# Substitutions in a minibinder against a euryarchaeal KH domain protein

The binder covers a surface of helices, loops and a short stretch of strand on its target, a KH domain protein from Euryarchaeota. Hydrophobic side chains lie there among acidic and other polar groups. None of these 94-residue helical binders has been made or assayed, so all structures and binding outcomes are computed.

Target sequence: MEEYMETHVKIPLERIGVVIGKNGEVKKLMEEMGGVELKIGGEDGDVLIKYEAGDLNFLKVKDVLYAIGRGFSPERAIKLFEDDMLMCDTITLTKMTKHDMQRIKGRIIGRDGKMREYMENVTGTMISVYGKTISMIGYPEEINSVKKAIEMLIDGSPHETVYRYLDKEKIKLRRTDLVSQNK

Starting binder sequence: SEEALRRAELLDRTERFMILRGISPDDIADLMEKLRKVKDLPLAAYLAFQAGKGSSTLEETFALIDASSNSPEDKAHLKEFIRAFFEALARARA

In silico complex, binder last:
């Protein structure tokens, strides 16, 4: 006899359309890959995950939903299903004015997106700046390098100093073939 | 083999995570010995990552292990590793 369990993930309402996707494509894909049923009602971003007892694939579904909610495209978020070694982690910007937050987000993205792009290229991560958060998908050591770079940017370090830090991290991270194999 | 390579990669990344969390070398050696006994390494790594992020408790983690489809022996190996991991995290914070 099948026994079903339920859990909930709260997604920003404006991201629910991305979770569903065109003609429900993204929702269907997550249900298929995770072996779950998703109920996305008319409530404020609540996504119900119904899954069979004993099947823990729903944990990956929660991670993917969270990533989409933090501004990742479904294509990027879905990589969490494809690679058991990937994780998603988040820095929440707190204790600052709205003006300071927008300034810091601008520094993290950089002119024409170049700072964010450089961080992604050097570390092999995917980075999303959304609302009050900066979220990262990558391996633990890559995420650690990006978090340090972001902390430097929040603290006001010049972009040149951050570039130099990242150049040193590139050498360290390249000593593991895992980064190149998964990118 | 590809399976053996992937297992080695996951062990290595979990060990690197332990280092990043400040777990002592002696504790890491013990944890890696226990981790090598675990059959469901992806689940062990996932649970360790959540614990290291502060996203879970030992009780919640044991409940997830019990709910898994792993054999009783494999569940015992998972719990042995996870208990030791939470203890090592607590020592690293002290």

Each variant is built on the incumbent, the best design so far, and compared with it. Target residues are labelled as such; all others belong to the binder.

## 1. Leu20 to Ser

Leu20, in helix 1, rests against target Glu141 and Asn144. The Ser variant, set against the starting design, is predicted to be a far stronger binder and becomes the incumbent.

Ser20 hydrogen-bonds to target Asn144. In helix 3, Tyr46 now reaches target Met87, and Phe49 reaches target Asp89 and Ile143. A small hydroxyl side chain probably suits this polar spot and lets the binder settle closer.

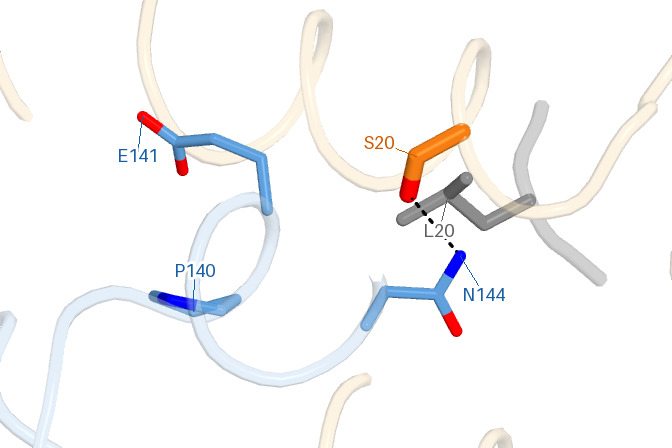
Leu20 to Ser, with the old side chain gray, the new one orange, and target Pro140, Glu141 and Asn144 blue. In every panel, a dashed line is a polar contact in that particular model; the text goes by what most predictions agree on, which may be fewer bonds.

## 2. Pro42 to His and Phe49 to Gly

In helix 3, Pro42 touches target Asp84, while Phe49 sits among target Met87, Asp89, Pro140 and Ile143. Given both substitutions, the model would expect greatly diminished binding, and the incumbent stays.

No reliable bound arrangement emerges. Losing the ring plausibly empties a largely hydrophobic patch, although His42 may also contribute.

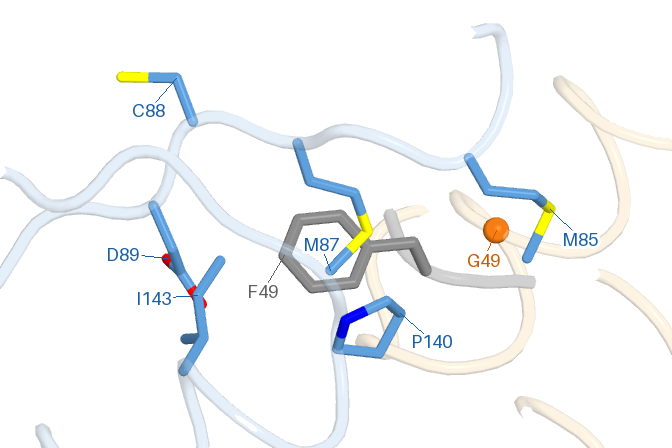
Phe49 to Gly, with target Met87, Asp89, Pro140 and Ile143.

## 3. Ser69 to Asn

Ser69, in a loop, forms a backbone-to-backbone hydrogen bond with target Gly54. Model output for Asn indicates essentially unaltered binding, so Ser is retained.

Asn69 keeps that bond and adds another to the same glycine's backbone, without evident benefit. A main-chain contact probably depends little on the side chain.

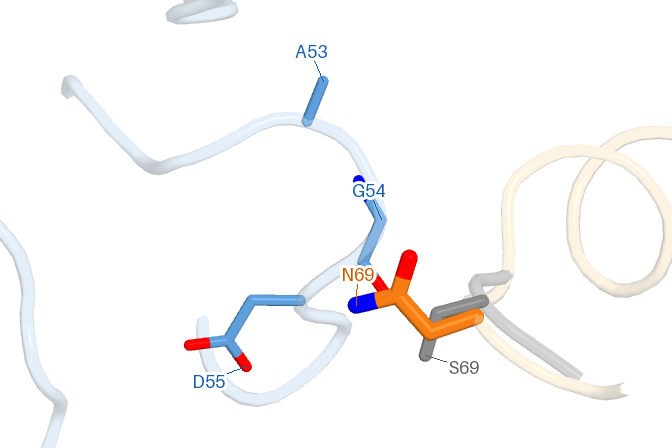
Ser69 to Asn, beside target Ala53, Gly54 and Asp55.

## 4. Arg16 to Gln and Arg21 to His

In helix 1, Arg16 lies against target Glu141 and Thr176, and Arg21 grazes target Asn144. Once both substitutions are in the sequence, predicted affinity is lower, and neither is kept.

Gln16 retains both neighbours and His21 leans on target Asn144, but Tyr46 loses its hydrogen bond and packing with target Asp63. Removing positive charge near target Glu141 may explain part of the decline.

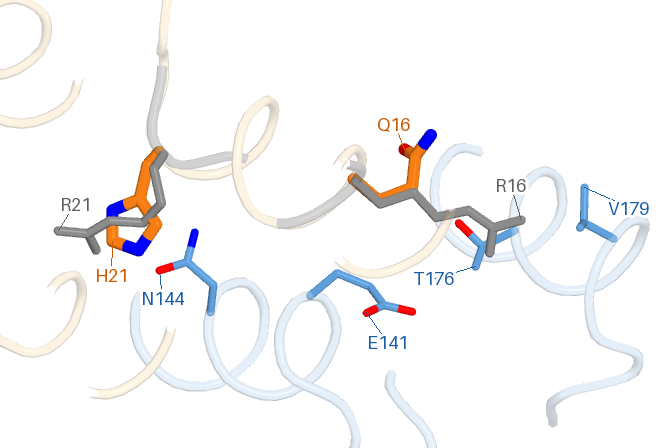
Arg16 to Gln and Arg21 to His, with target Glu141, Asn144 and Thr176.

## 5. Arg6 to Met and Ala67 to Met

Arg6, in helix 1, brushes target Asp84, and Ala67, in helix 4, brushes target Gly54. In the model, this variant looks like a much worse binder than the incumbent and is dropped.

Met6 has no lasting contact. Met67 meets target Met5, Tyr51, Leu56 and Phe58 and makes a backbone hydrogen bond with target Gly54. These added contacts do not explain the loss; crowding or the missing Arg6 charge might.

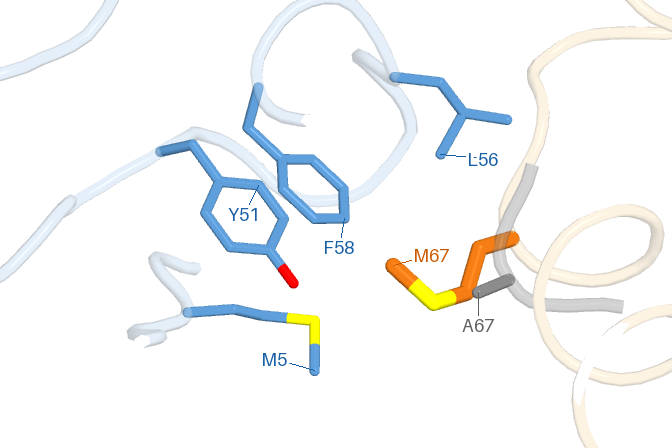
Ala67 to Met, among target Met5, Tyr51, Leu56 and Phe58.

## 6. Leu5 to Arg and Leu10 to Ile

In helix 1, Leu5 has no persistent target contact and Leu10 touches target Met85. The variant, set against the incumbent, is a stronger predicted binder, and both substitutions are carried forward.

Arg5 also lacks a stable partner. Target Met85 stays against Ile10, gains Ala45 and loses Glu9. A subtly better fit or long-range attraction to the acidic surface could be responsible, but the two cannot be separated.

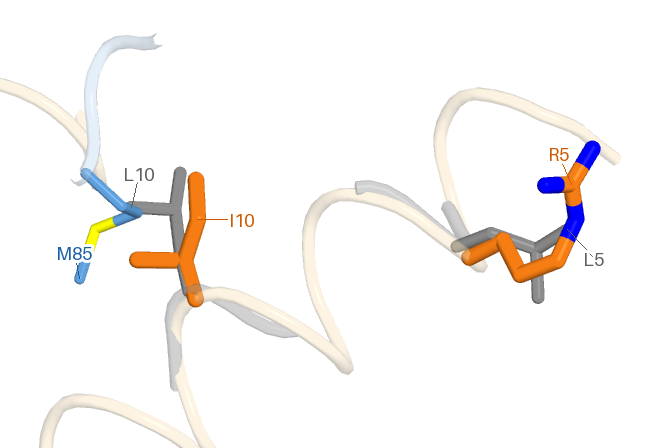
Leu10 to Ile and Leu5 to Arg, with target Met85.

## 7. Ser69 to Asn

In the updated incumbent, loop residue Ser69 still pairs its backbone with target Gly54. Given Asn here, the model would expect roughly unaltered binding, and Ser stays.

The extra hydrogen bond to that glycine reappears, perhaps merely replacing one to water.

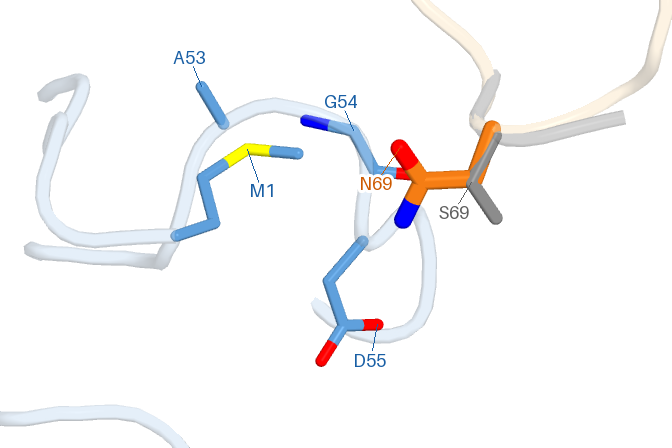
Ser69 to Asn, near target Met1, Ala53, Gly54 and Asp55.

## 8. Tyr46 to Arg

Tyr46, in helix 3, contacts target Leu59 and Met87 and hydrogen-bonds to target Asp63. Model output for Arg shows severely impaired binding, leaving the incumbent in place.

Arg46 still touches target Leu59 but lies beside the positive target Lys60. The binder shifts, bringing Arg21 near target Lys147, breaking the Ser20 hydrogen bond and drawing Phe49 off target Asp89 and Ile143. Repulsion and lost aromatic packing are the likely causes.

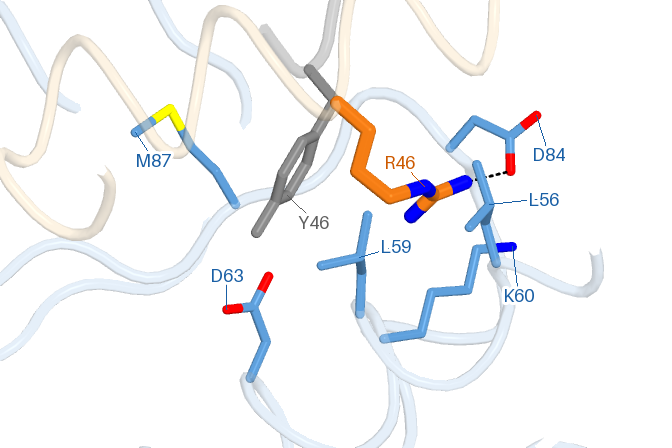
Tyr46 to Arg, with target Leu59, Lys60, Asp63 and Met87.

## 9. Glu9 to Tyr and Arg13 to Trp

In helix 1, Glu9 has no consistent partner, while Arg13 lies along target Met85 and Tyr139. Once both aromatic residues are present, computed affinity is far lower, and the pair is discarded.

Tyr9 reaches target Ser180, and Trp13 exchanges target Tyr139 for target Pro140. The binder moves, separating Phe17 from that proline and breaking the Ser20 hydrogen bond. The bulky indole may displace helix 1.

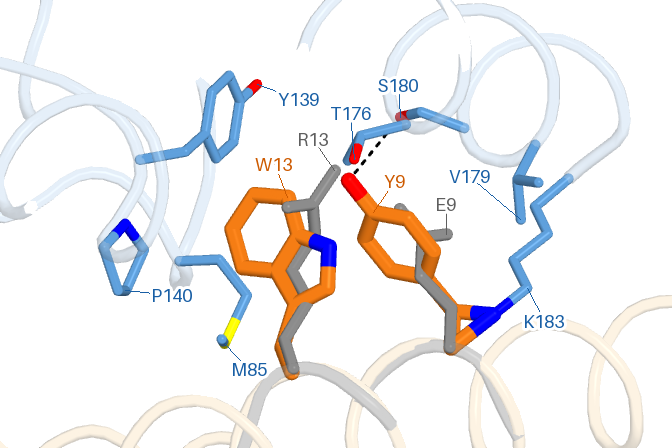
Arg13 to Trp and Glu9 to Tyr, with the old binder overlaid on the new pose, near target Met85, Tyr139, Pro140 and Ser180.

## 10. Arg13 to Leu and Pro42 to Val

Arg13 contacts target Met85 and Tyr139 from helix 1, and Pro42 meets target Asp84 from helix 3. The modelled variant looks like a far worse binder than the incumbent and is not kept.

Its placement is too uncertain for contacts to explain the result. Each position has already changed in an unfavorable pair, so either could be responsible.

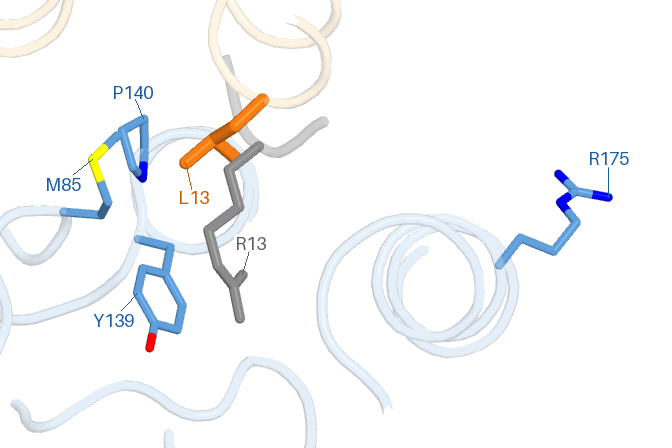
Arg13 to Leu, with target Met85, Tyr139, Pro140 and Arg175.

## 11. Phe17 to Tyr and Tyr46 to Phe

Phe17, in helix 1, touches target Pro140 and Asn144; Tyr46, in helix 3, touches target Leu59, Asp63 and Met87. Set against the incumbent, the variant is predicted to be about equivalent and is not adopted.

Tyr17 keeps target Pro140. Phe46 keeps target Leu59 and Met87 but gives up the hydrogen bond to target Asp63. Unless the substitutions offset each other, the ring at position 46 matters more than its hydroxyl.

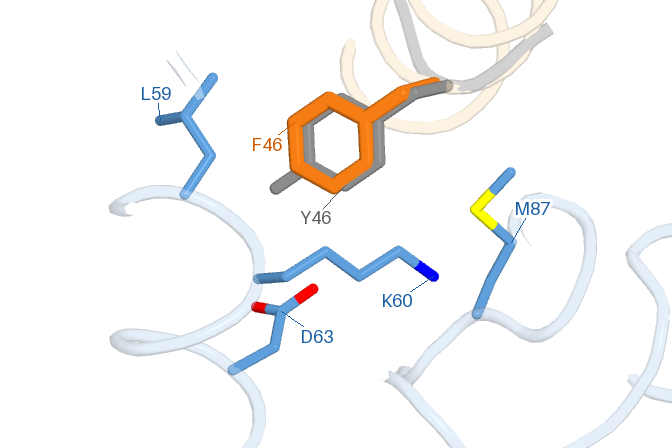
Tyr46 to Phe, with target Leu59, Lys60, Asp63 and Met87.

## 12. Tyr46 to Arg and Lys53 to Glu

Tyr46 sits against target Leu59, Asp63 and Met87. Further along helix 3, Lys53 touches target Asp89 and hydrogen-bonds to the backbone of target Cys88. Given these substitutions, the model would expect sharply diminished binding, so the incumbent stands.

Arg46 retains only target Leu59, while Glu53 loses the hydrogen bond and places negative charge near target Asp89. The binder shifts with losses resembling variant 8. Arg46 alone is very costly, so any further penalty from Glu53 is uncertain.

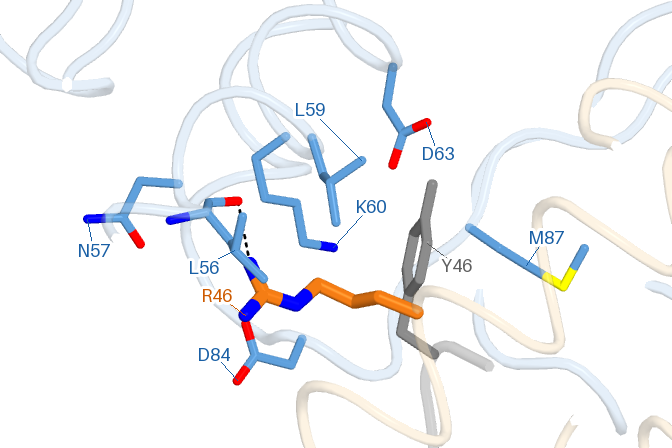
Tyr46 to Arg, among target Leu56, Leu59, Lys60, Asp63 and Met87.

## 13. Arg13 to Ile

Arg13, the helix 1 neighbour of target Met85 and Tyr139, changes alone here. Once Ile is in the sequence, expected affinity is much lower, and Arg is retained.

Ile13 touches target Met85 and Pro140 but misses target Tyr139. The Ser20 hydrogen bond disappears, Tyr46 leaves target Met87, and Phe49 leaves target Asp89. Arginine's reach and charge probably help seat both helices on this acidic surface.

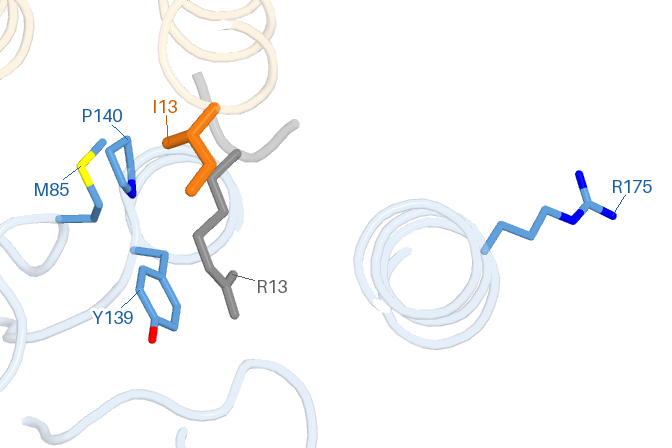
Arg13 to Ile, with target Met85, Tyr139, Pro140 and Arg175.

## 14. Arg13 to Ser and Leu64 to Met

Arg13 rests on target Met85 and Tyr139, and Leu64, in helix 4, on target Leu59. In the prediction, this variant looks like a far worse binder than the incumbent and is set aside.

No dependable complex is available to inspect. Losing Arg13 could suffice, judging from variant 13, which leaves the effect of Met64 unknown.

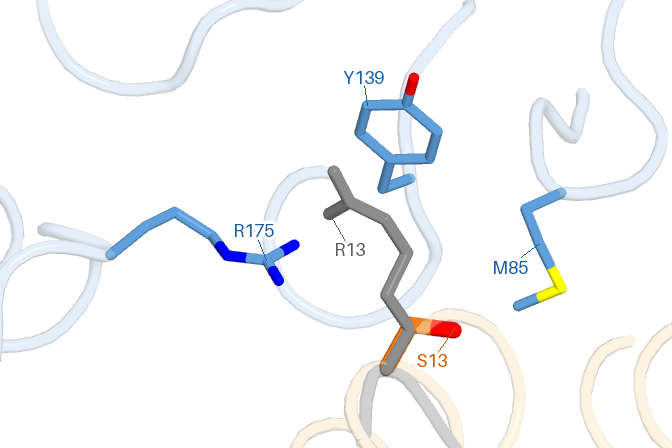
Arg13 to Ser, overlaid on the incumbent's pose, with target Met85, Tyr139 and Arg175.

## 15. Ser20 to Tyr and Leu64 to Ile

Ser20 hydrogen-bonds to target Asn144 from helix 1, and Leu64 touches target Leu59 from helix 4. Set against the incumbent, the variant is a much weaker predicted binder and is dropped.

Tyr20 contacts target Glu141, Asn144 and Lys172 without the hydrogen bond, Ile64 moves to target Leu56, and Ser69 loses its backbone bond to target Gly54. Like the original Leu, Tyr may be too large at position 20, though Ile64 could share the cost.

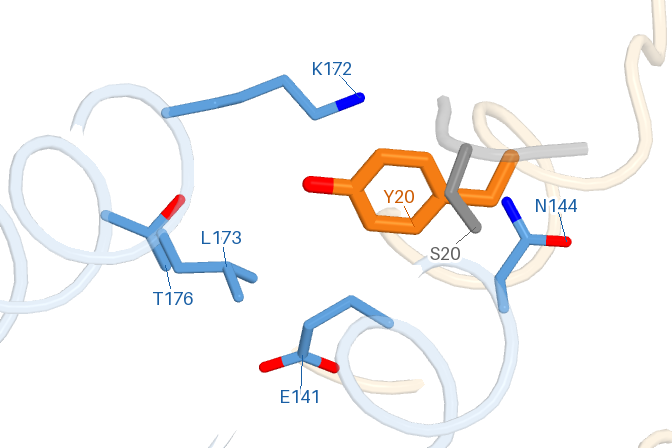
Ser20 to Tyr, with target Glu141, Asn144 and Lys172.

## 16. Arg16 to Leu and Ala45 to Val

Arg16, in helix 1, meets target Glu141, and Ala45, in helix 3, meets target Met85. Given this pair, the model would expect greatly diminished binding, and neither is kept.

Leu16 touches target Thr176 instead, while Val45 stays on target Met85. The Ser20 hydrogen bond goes, along with some Tyr46 and Phe49 packing. Lost charge at position 16 or added bulk at position 45 could unsettle the fit.

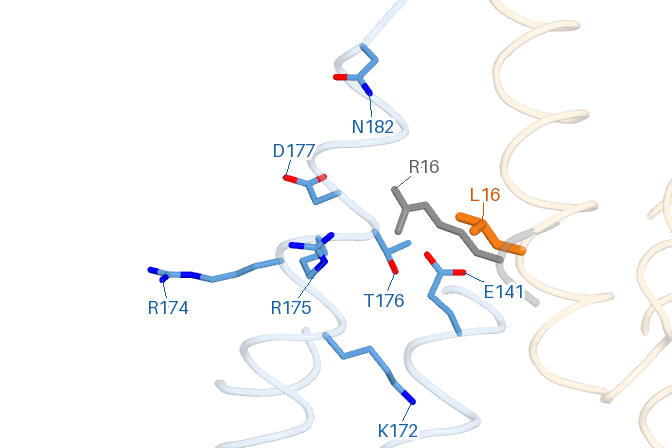
Arg16 to Leu, near target Glu141, Thr176 and Asp177.

## 17. Glu9 to Lys and Arg21 to Ser

In helix 1, Glu9 lacks a regular target contact and Arg21 only skims target Asn144. Model output for this pair shows improved binding, and the variant becomes the incumbent.

Lys9 forms a salt bridge with target Asp83 and a hydrogen bond with target Tyr139. Ser21 hydrogen-bonds to target Asn144, Ile10 gains target Asp84, and Arg13 and Ser20 gain target Glu141. Both the charge reversal and the smaller polar residue plausibly help, but neither is examined alone.

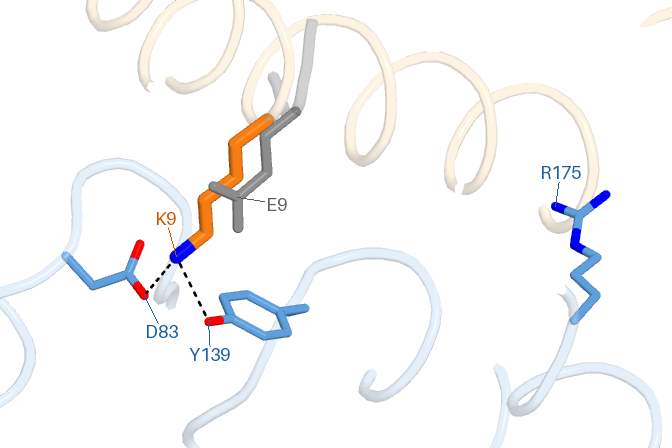
Glu9 to Lys, with target Asp83, Tyr139 and Arg175.

## The best design and what the target wants

Variant 17 is the best overall, with far stronger predicted binding than the start. It carries Leu5 to Arg, Glu9 to Lys, Leu10 to Ile, Leu20 to Ser and Arg21 to Ser.

Final sequence: SEEARRRAKILDRTERFMISSGISPDDIADLMEKLRKVKDLPLAAYLAFQAGKGSSTLEETFALIDASSNSPEDKAHLKEFIRAFFEALARARA

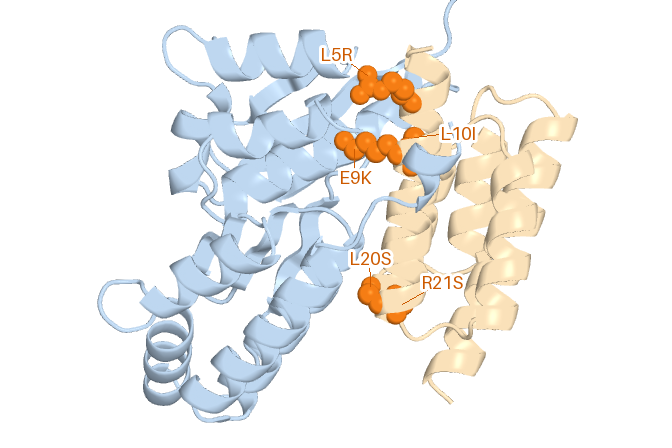
The final complex, with the target pale blue, the binder pale orange and side chains that differ from the start as orange spheres.

On helix 1, the predictions favor Arg13 against target Met85, Tyr139 and Glu141, and a small polar residue at position 20 for target Asn144. Single substitutions support both. Paired substitutions more tentatively favor Ser21 and positive residues at positions 6, 9 and 16, facing target Asp84, Asp83 and Glu141 respectively.

On helix 3, they favor an aromatic ring at position 46 over target Leu59. Less directly, they support Phe49 among target Met87, Pro140 and Ile143, and Lys53 beside target Cys88 and Asp89. Position 69 accepts Ser or Asn, both keeping the backbone bond to target Gly54.

The predictions argue against replacing Arg13, placing Arg46 near target Lys60, or enlarging position 20. Replacing Pro42 or Leu64, or enlarging Ala45 or Ala67, is suspect, although seen only in pairs. Added contacts alone do not ensure better predicted binding: the favored designs keep the Ser20 hydrogen bond and the aromatic packing of helix 3 together.